# Side-chain changes in a minibinder against ImmR

The target is the bacterial HTH-type transcriptional regulator ImmR.

Target sequence: MIIRSNLKEVRQDHDITQQEVAAILGVAQNTYSQYENGKIELTAPVLIQLADYYQVSIDYLLGHAGTGRTGNSNMTIMDTRMRELREDRDLSQAQVAKILNCDQSLYSKYERGQRELPLRFALLLADYYHVSLDYLMCRTTKKEIAL

Starting binder sequence: DDYIRRRFLGFFRAIIAFFQQNFAEVLTEEERRFLDEFEKNVEEIVATMSLEELQRRRNAFLALLPALRKRQKELRRRQ

Predicted structure:
Amino acid sequence: MIIRSNLKEVRQDHDITQQEVAAILGVAQNTYSQYENGKIELTAPVLIQLADYYQVSIDYLLGHAGTGRTGNSNMTIMDTRMRELREDRDLSQAQVAKILNCDQSLYSKYERGQRELPLRFALLLADYYHVSLDYLMCRTTKKEIAL
Amino acid sequence: DDYIRRRFLGFFRAIIAFFQQNFAEVLTEEERRFLDEFEKNVEEIVATMSLEELQRRRNAFLALLPALRKRQKELRRRQ
Repeated sequence: MIIRSNLKEVRQDHDITQQEVAAILGVAQNTYSQYENGKIELTAPVLIQLADYYQVSIDYLLGHAGTGRTGNSNMTIMDTRMRELREDRDLSQAQVAKILNCDQSLYSKYERGQRELPLRFALLLADYYHVSLDYLMCRTTKKEIAL
Repeated sequence: DDYIRRRFLGFFRAIIAFFQQNFAEVLTEEERRFLDEFEKNVEEIVATMSLEELQRRRNAFLALLPALRKRQKELRRRQ
């Protein structure tokens, strides 16, 4: 799965350097450059931090049909609704891991916050549960269907 | 392990270095002392402070960034 982003356009629209964004994320400038150029995979925590800083939806950052404006969200601790959504549908972790085609132990680490959820799995979960990425990542209370 | 505290540690180190490298000319003496002291203690702070307080500290650093940019632009216009 090849996942494209709008990170460069959004950064340039805010007239800031890669060095500044890297500092905001707490990573080396080269690491941010690799996120921006698609050489390393984005994760949910990175997207949450960028969406919070720019005050836009995660879908907007990805170049999807999302809003370019959101409310102030500076209290984010990178929570997700993975457990809630799974339990609401009476699914085991093994069943969700099968949907993602990953080990149950790895899925458990994502759900417990012990490992950063990669964007490809966030997209699969959002699609499976029929919720927006912003809802999955606790940035909104509105249940919106990602198309 | 829990990655959240590691990301706070990375953030504080990166943002402090960024301020010191790019905004040295507009930091007050009090701000310079604060950044030096925070950096010296950053591992203990991140390990012992609540996640809610770490988030408040992160937000405070982020809020300083536009203020430093404004000071720097004003200083450079006068040169």

All structures and binding effects described here, however plausible, are computed rather than measured.

## 1. R7M

If R7M is tested, it should come out about level with the starting design, which is retained. In binder helix 1, Arg7 forms a salt bridge with target Glu116, hydrogen-bonds to Gln49 and rests against Met78. Methionine instead lies against Gln49 and Ile77, packing that may offset the lost polar bonds.

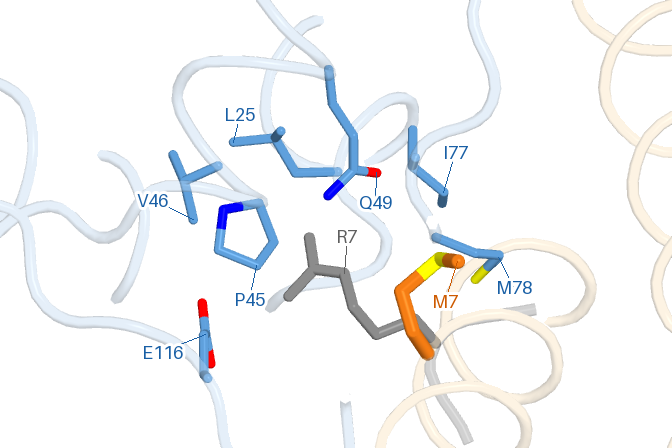
R7M, with the old side chain gray, the new one orange, and target residues including Gln49, Ile77 and Glu116 blue. These views use one predicted model apiece and draw its polar contacts as dashes; the text goes by what most predictions agree on, which may be fewer bonds.

## 2. Q55M and L65G

Should the binder carry Q55M and L65G, its predicted affinity falls sharply. In binder helix 3, Gln55 grazes target Asn74, Thr76 and Ile77, while Leu65 covers target Glu20 and Ile24. The variant cannot be placed reliably. Glycine removes packing and tends to destabilize helices, but either change could be responsible.

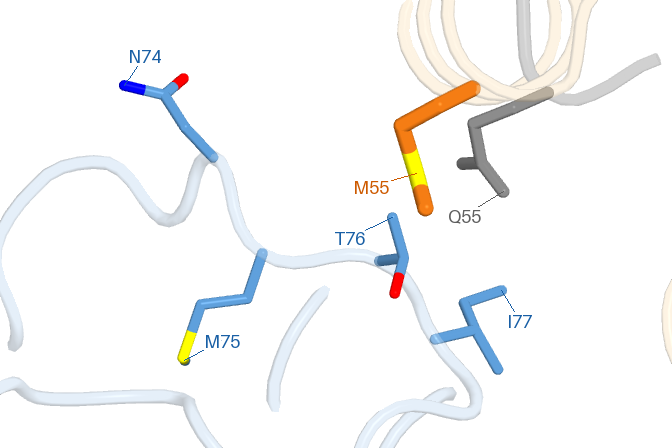
Q55M beside target residues Asn74 to Ile77.

## 3. D2L

D2L is evaluated for binding, and the prediction is unfavorable. Neither aspartate nor leucine keeps steady contact with the target from this binder loop position. Neighboring binder Tyr3 loses its packing against target Arg115, but the contacts offer no direct explanation.

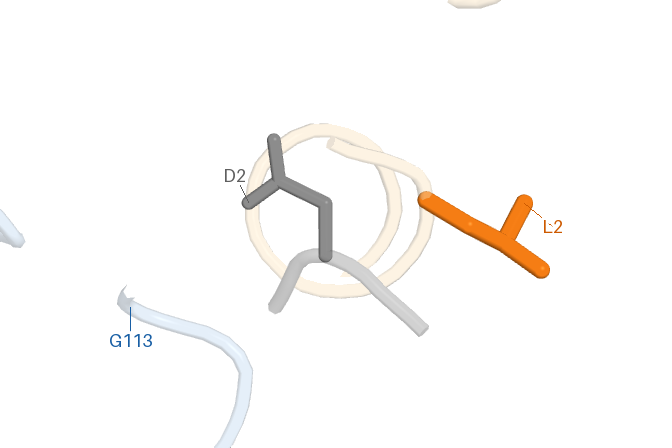
D2L with target Gly113.

## 4. L51Y and R58K

The variant with L51Y and R58K is predicted to bind worse. In binder helix 3, Leu51 only brushes target Ile77, and Arg58 skims target Ile24 and Gln49. The new tyrosine meets target Thr76 and the lysine hydrogen-bonds to Gln49, apparent gains that leave the decline unexplained.

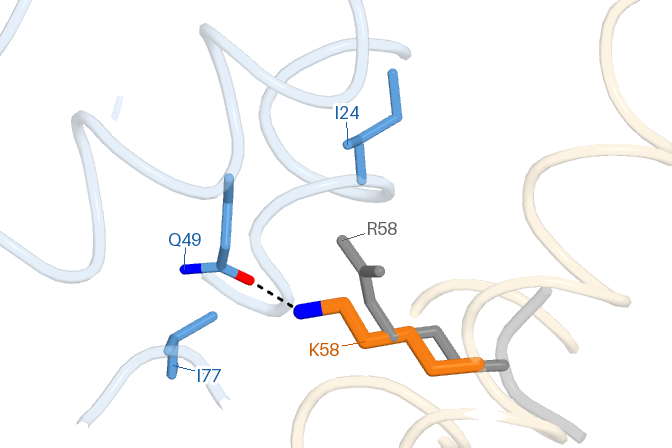
R58K near target Ile24, Gln49 and Ile77.

## 5. N22L

With N22L, computed binding drops steeply. Asn22, in binder helix 1, makes only glancing contact with target Gln19, yet the leucine variant has no dependable bound structure. This position may prefer a polar group, although so faint a contact hardly explains the loss.

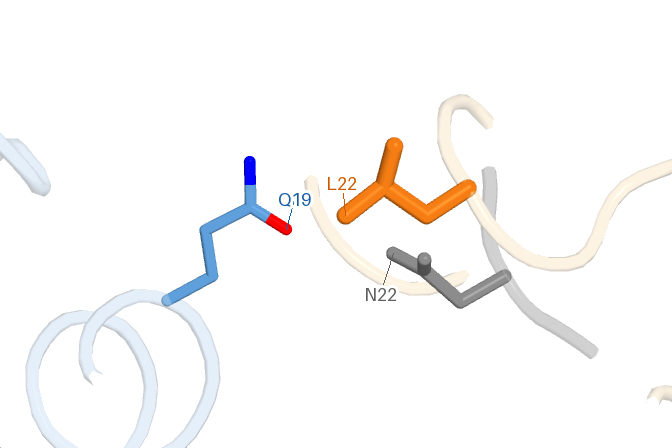
N22L beside target Gln19.

## 6. L65V

If L65V is tested, it should come out behind the starting design. Binder Leu65 lies against target Glu20 and Ile24, whereas the valine variant's placement is uncertain. Valine, like glycine in round 2, is shorter and less suited to a helix, so leucine's reach or helical preference may matter.

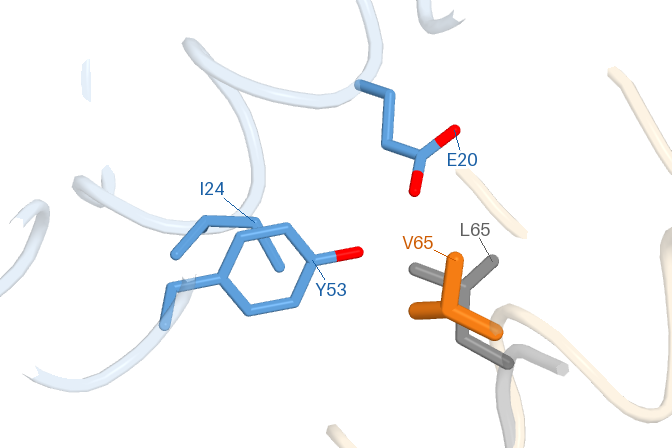
L65V near target Glu20, Ile24 and Tyr53.

## 7. Q55F

Should the binder carry Q55F, its affinity is expected to fall greatly. Binder Gln55 sits lightly against target Asn74, Thr76 and Ile77, and no convincing complex emerges with phenylalanine. A bulky nonpolar ring may fit poorly beside this largely polar stretch.

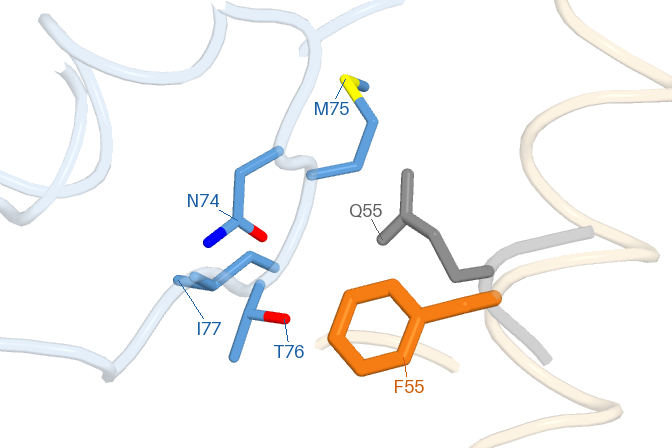
Q55F beside target Asn74, Met75, Thr76 and Ile77.

## 8. F18K

For F18K, the computed effect on binding is strongly unfavorable. Phe18, in binder helix 1, spreads across Gln19, Glu20 and Ala23 of a target helix. The lysine variant finds no reliable placement, suggesting that a positive charge near Glu20 cannot substitute for the flat ring.

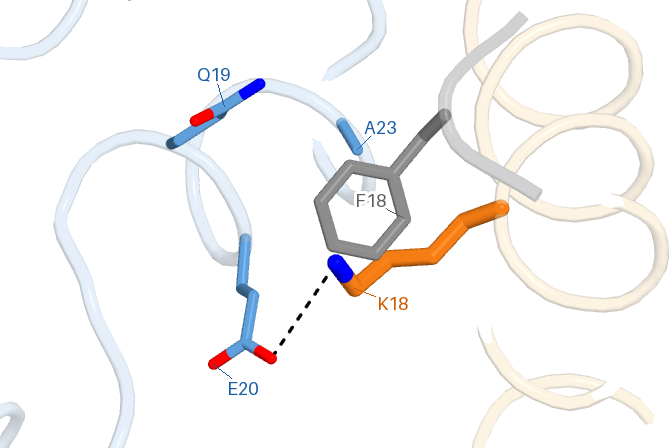
F18K against target Gln19, Glu20 and Ala23.

## 9. N22I and Q55V

The variant with N22I and Q55V is predicted to bind far worse. Binder amides that graze target Gln19 and the Thr76 region become branched, nonpolar side chains, and the binding geometry becomes uncertain. This echoes rounds 5 and 7, though the changes cannot be judged separately.

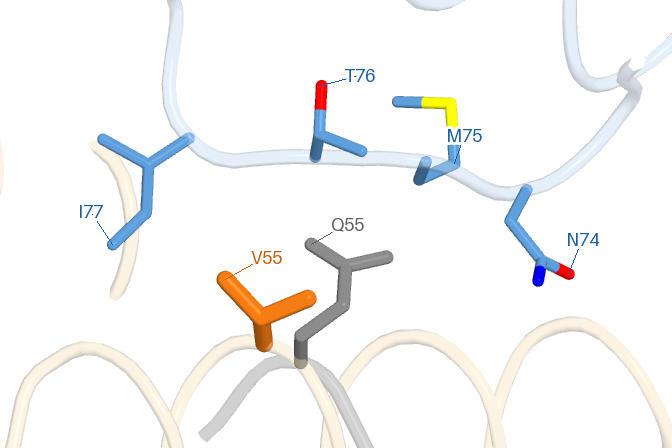
Q55V beside target residues Asn74 to Ile77.

## 10. Y3H and F11L

With Y3H and F11L, modelled binding goes far down. In binder helix 1, Tyr3 nestles among target Pro45, Met78 and the loop from Gly113 to Glu116, while Phe11 leans on target Ile24. No trustworthy complex results, perhaps because the smaller side chains underfill one or both sites.

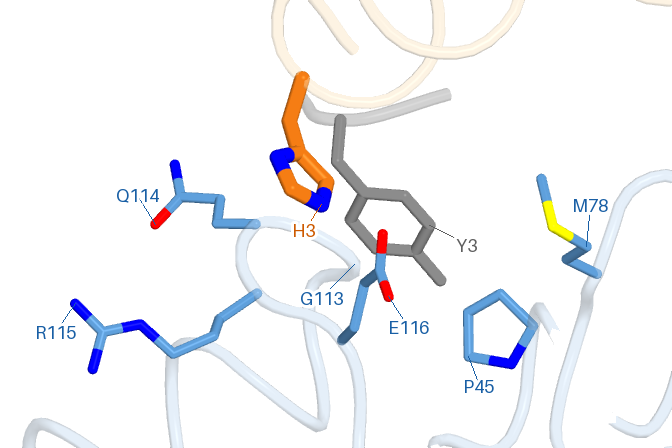
Y3H, laid onto the earlier design's pose, among target Pro45, Met78 and Gly113 to Glu116.

## 11. Y3T and F11Q

If Y3T and F11Q are tested together, they should fall far behind the starting design. The binder gives up the rings facing target Pro45, Met78 and Ile24, and its position is again unresolved. Together with round 10, this suggests that at least one of the original rings matters.

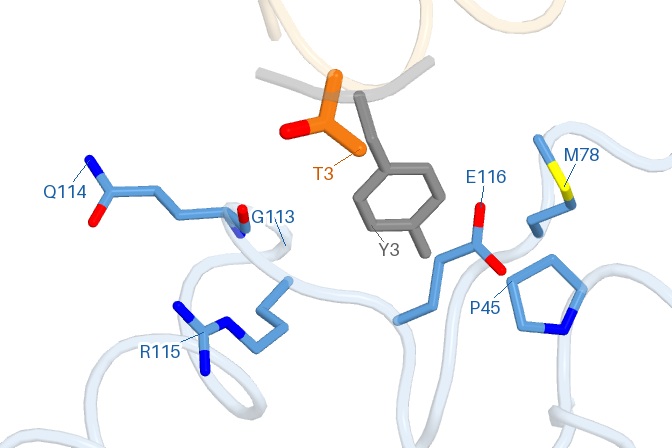
Y3T, overlaid on the earlier design's pose, near target Pro45, Met78 and Glu116.

## 12. A14S and F18Y

Should the binder carry A14S and F18Y, its predicted affinity rises, and this becomes the best design so far. Binder Ser14 keeps alanine's contacts with target Ala23 and Gly26 and adds a hydrogen bond to the Ala23 backbone. Binder Tyr18 preserves the ring's packing and hydrogen-bonds to target Glu20. Either hydroxyl, or both, may supply the gain.

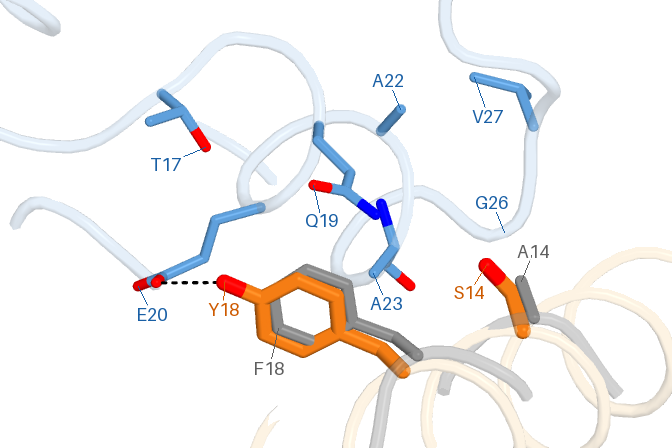
A14S and F18Y along target Gln19, Glu20, Ala23 and Gly26.

## 13. Y18F and N59R

Y18F with N59R is evaluated against the best design so far, and the prediction is unfavorable. Binder position 18 keeps its packing but loses the bond to target Glu20. In binder helix 3, position 59 trades contact with target Met75 for a hydrogen bond to Ser73. Binder Ser14 also loses its hydrogen bond and Tyr3 rearranges its contacts, so the missing hydroxyl need not be the sole cause.

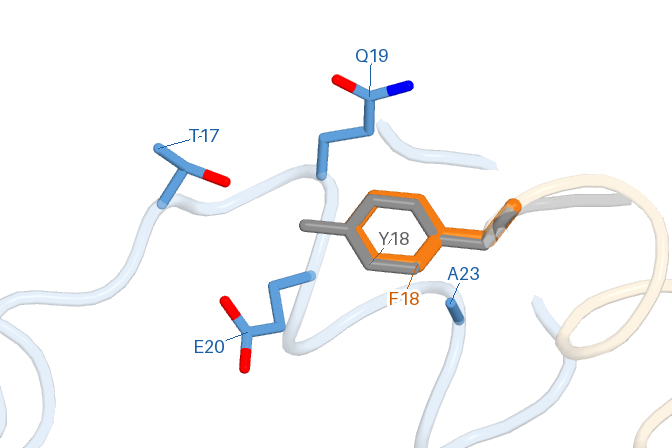
Y18F against target Gln19, Glu20 and Ala23.

## 14. Q55S and P66K

The variant with Q55S and P66K is predicted to bind better, and both changes are carried forward. In the round 12 design, binder Gln55 touches target Met75 and bonds to its backbone. Serine instead hydrogen-bonds to the backbone and side chain of target Thr76, so a short polar group may suit this loop. Binder position 66 makes no steady contact before or after, but removing proline could stabilize helix 3. Neither change is tested alone.

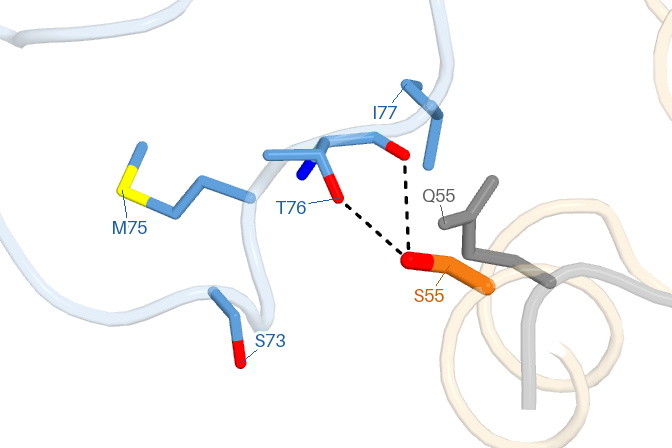
Q55S beside target Ser73, Met75, Thr76 and Ile77.

## 15. F11W

With F11W, predicted binding falls far below that of the best design so far. Binder Trp11 retains contact with target Ile24, bonds to its backbone and reaches Leu25. However, the binder shifts, and its Tyr3 loses target Pro45, Gly113 and Arg115 while gaining contacts with Met78 and Glu116. The larger ring may improve its local fit at the expense of the overall one.

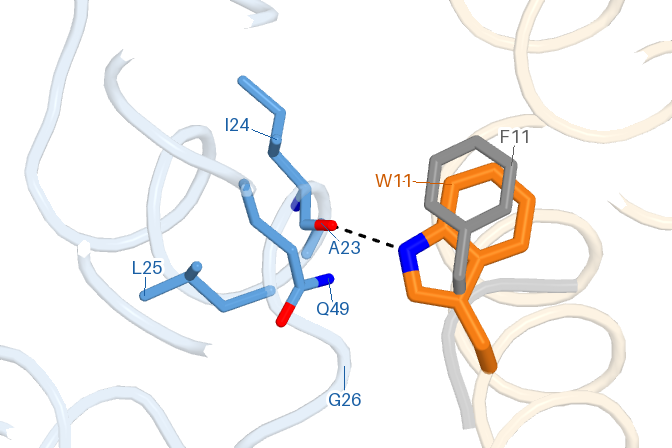
F11W near target Ala23, Ile24, Leu25 and Gln49.

## 16. F8I and I15E

If F8I and I15E are tested together, they should trail the best design so far by a wide margin. In binder helix 1, Phe8 contacts target Met78 and Ile15 contacts target Ala23. The variant has no well-defined placement. Losing the ring, putting a charge against a nonpolar surface, or both may be responsible.

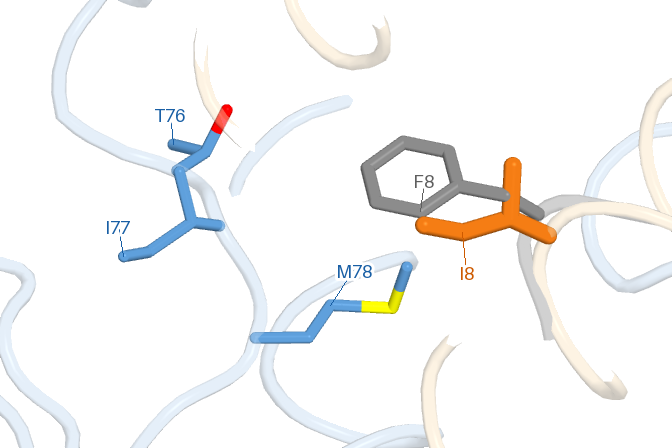
F8I, laid onto the earlier design's pose, beside target Thr76, Ile77 and Met78.

## 17. I4R

Should the binder carry I4R, its computed affinity rises, and the change is kept. In binder helix 1, Arg4 preserves isoleucine's packing against target Met78 and Asp79 and adds a salt bridge to Asp79. Its long stem and charged tip probably suit this pairing of nonpolar and acidic neighbors. Binder Tyr3 also gains a hydrogen bond to the Met78 backbone while losing contact with target Arg115.

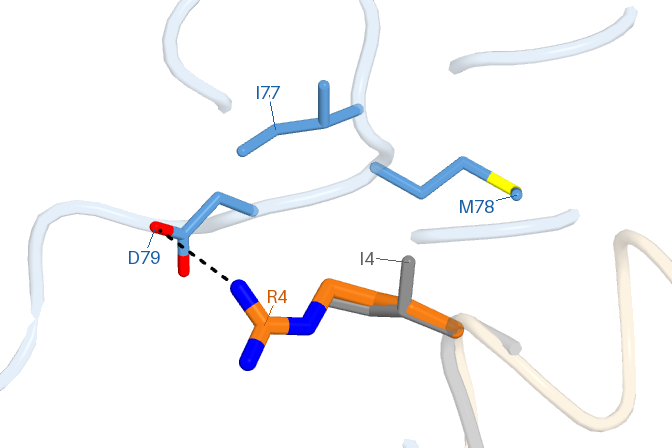
I4R beside target Ile77, Met78 and Asp79.

## The resulting design

The best design overall carries I4R, A14S, F18Y, Q55S and P66K. It is predicted to bind far better than the starting design, with a confidently modelled interface.

Final binder sequence: DDYRRRRFLGFFRSIIAYFQQNFAEVLTEEERRFLDEFEKNVEEIVATMSLEELSRRRNAFLALLKALRKRQKELRRRQ

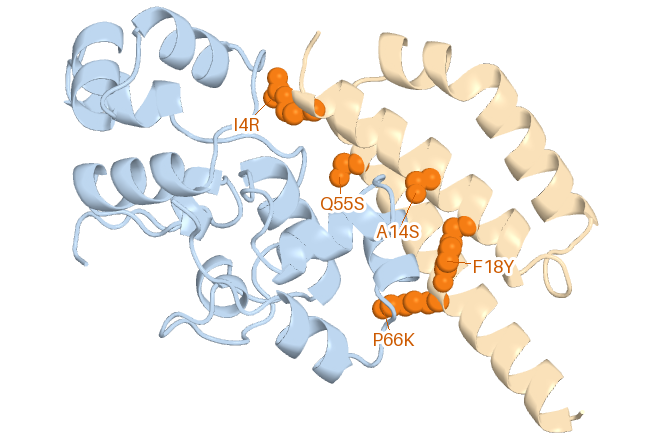
The final complex, with the target pale blue, the binder pale orange and side chains that differ from the start as orange spheres.

## What the predictions favor

Binder helix 1 carries most of the interface. Near its start, the predictions favor Tyr3 among target Pro45, Met78 and Gly113, Phe8 against Met78, and a long positive side chain at position 4 to meet target Asp79. Binder position 7 accepts arginine or methionine. Farther along, binder Phe11, Ile15 and Tyr18 cover the target helix from Gln19 to Ile24, with hydroxyls at positions 14 and 18 favored as a pair.

In binder helix 3, the favored combination has serine at 55 facing target Thr76, leucines at 62 and 65 over target Ile24, lysine rather than proline at 66, and the unvaried Arg69 paired with target Glu20.

The predictions argue against nonpolar replacements at binder positions 2, 22 and 55, a shorter side chain at 65, lysine at 18, tryptophan at 11, and shrinking positions 3 and 11 together. They favor adding polar bonds while preserving the packing and placement already present.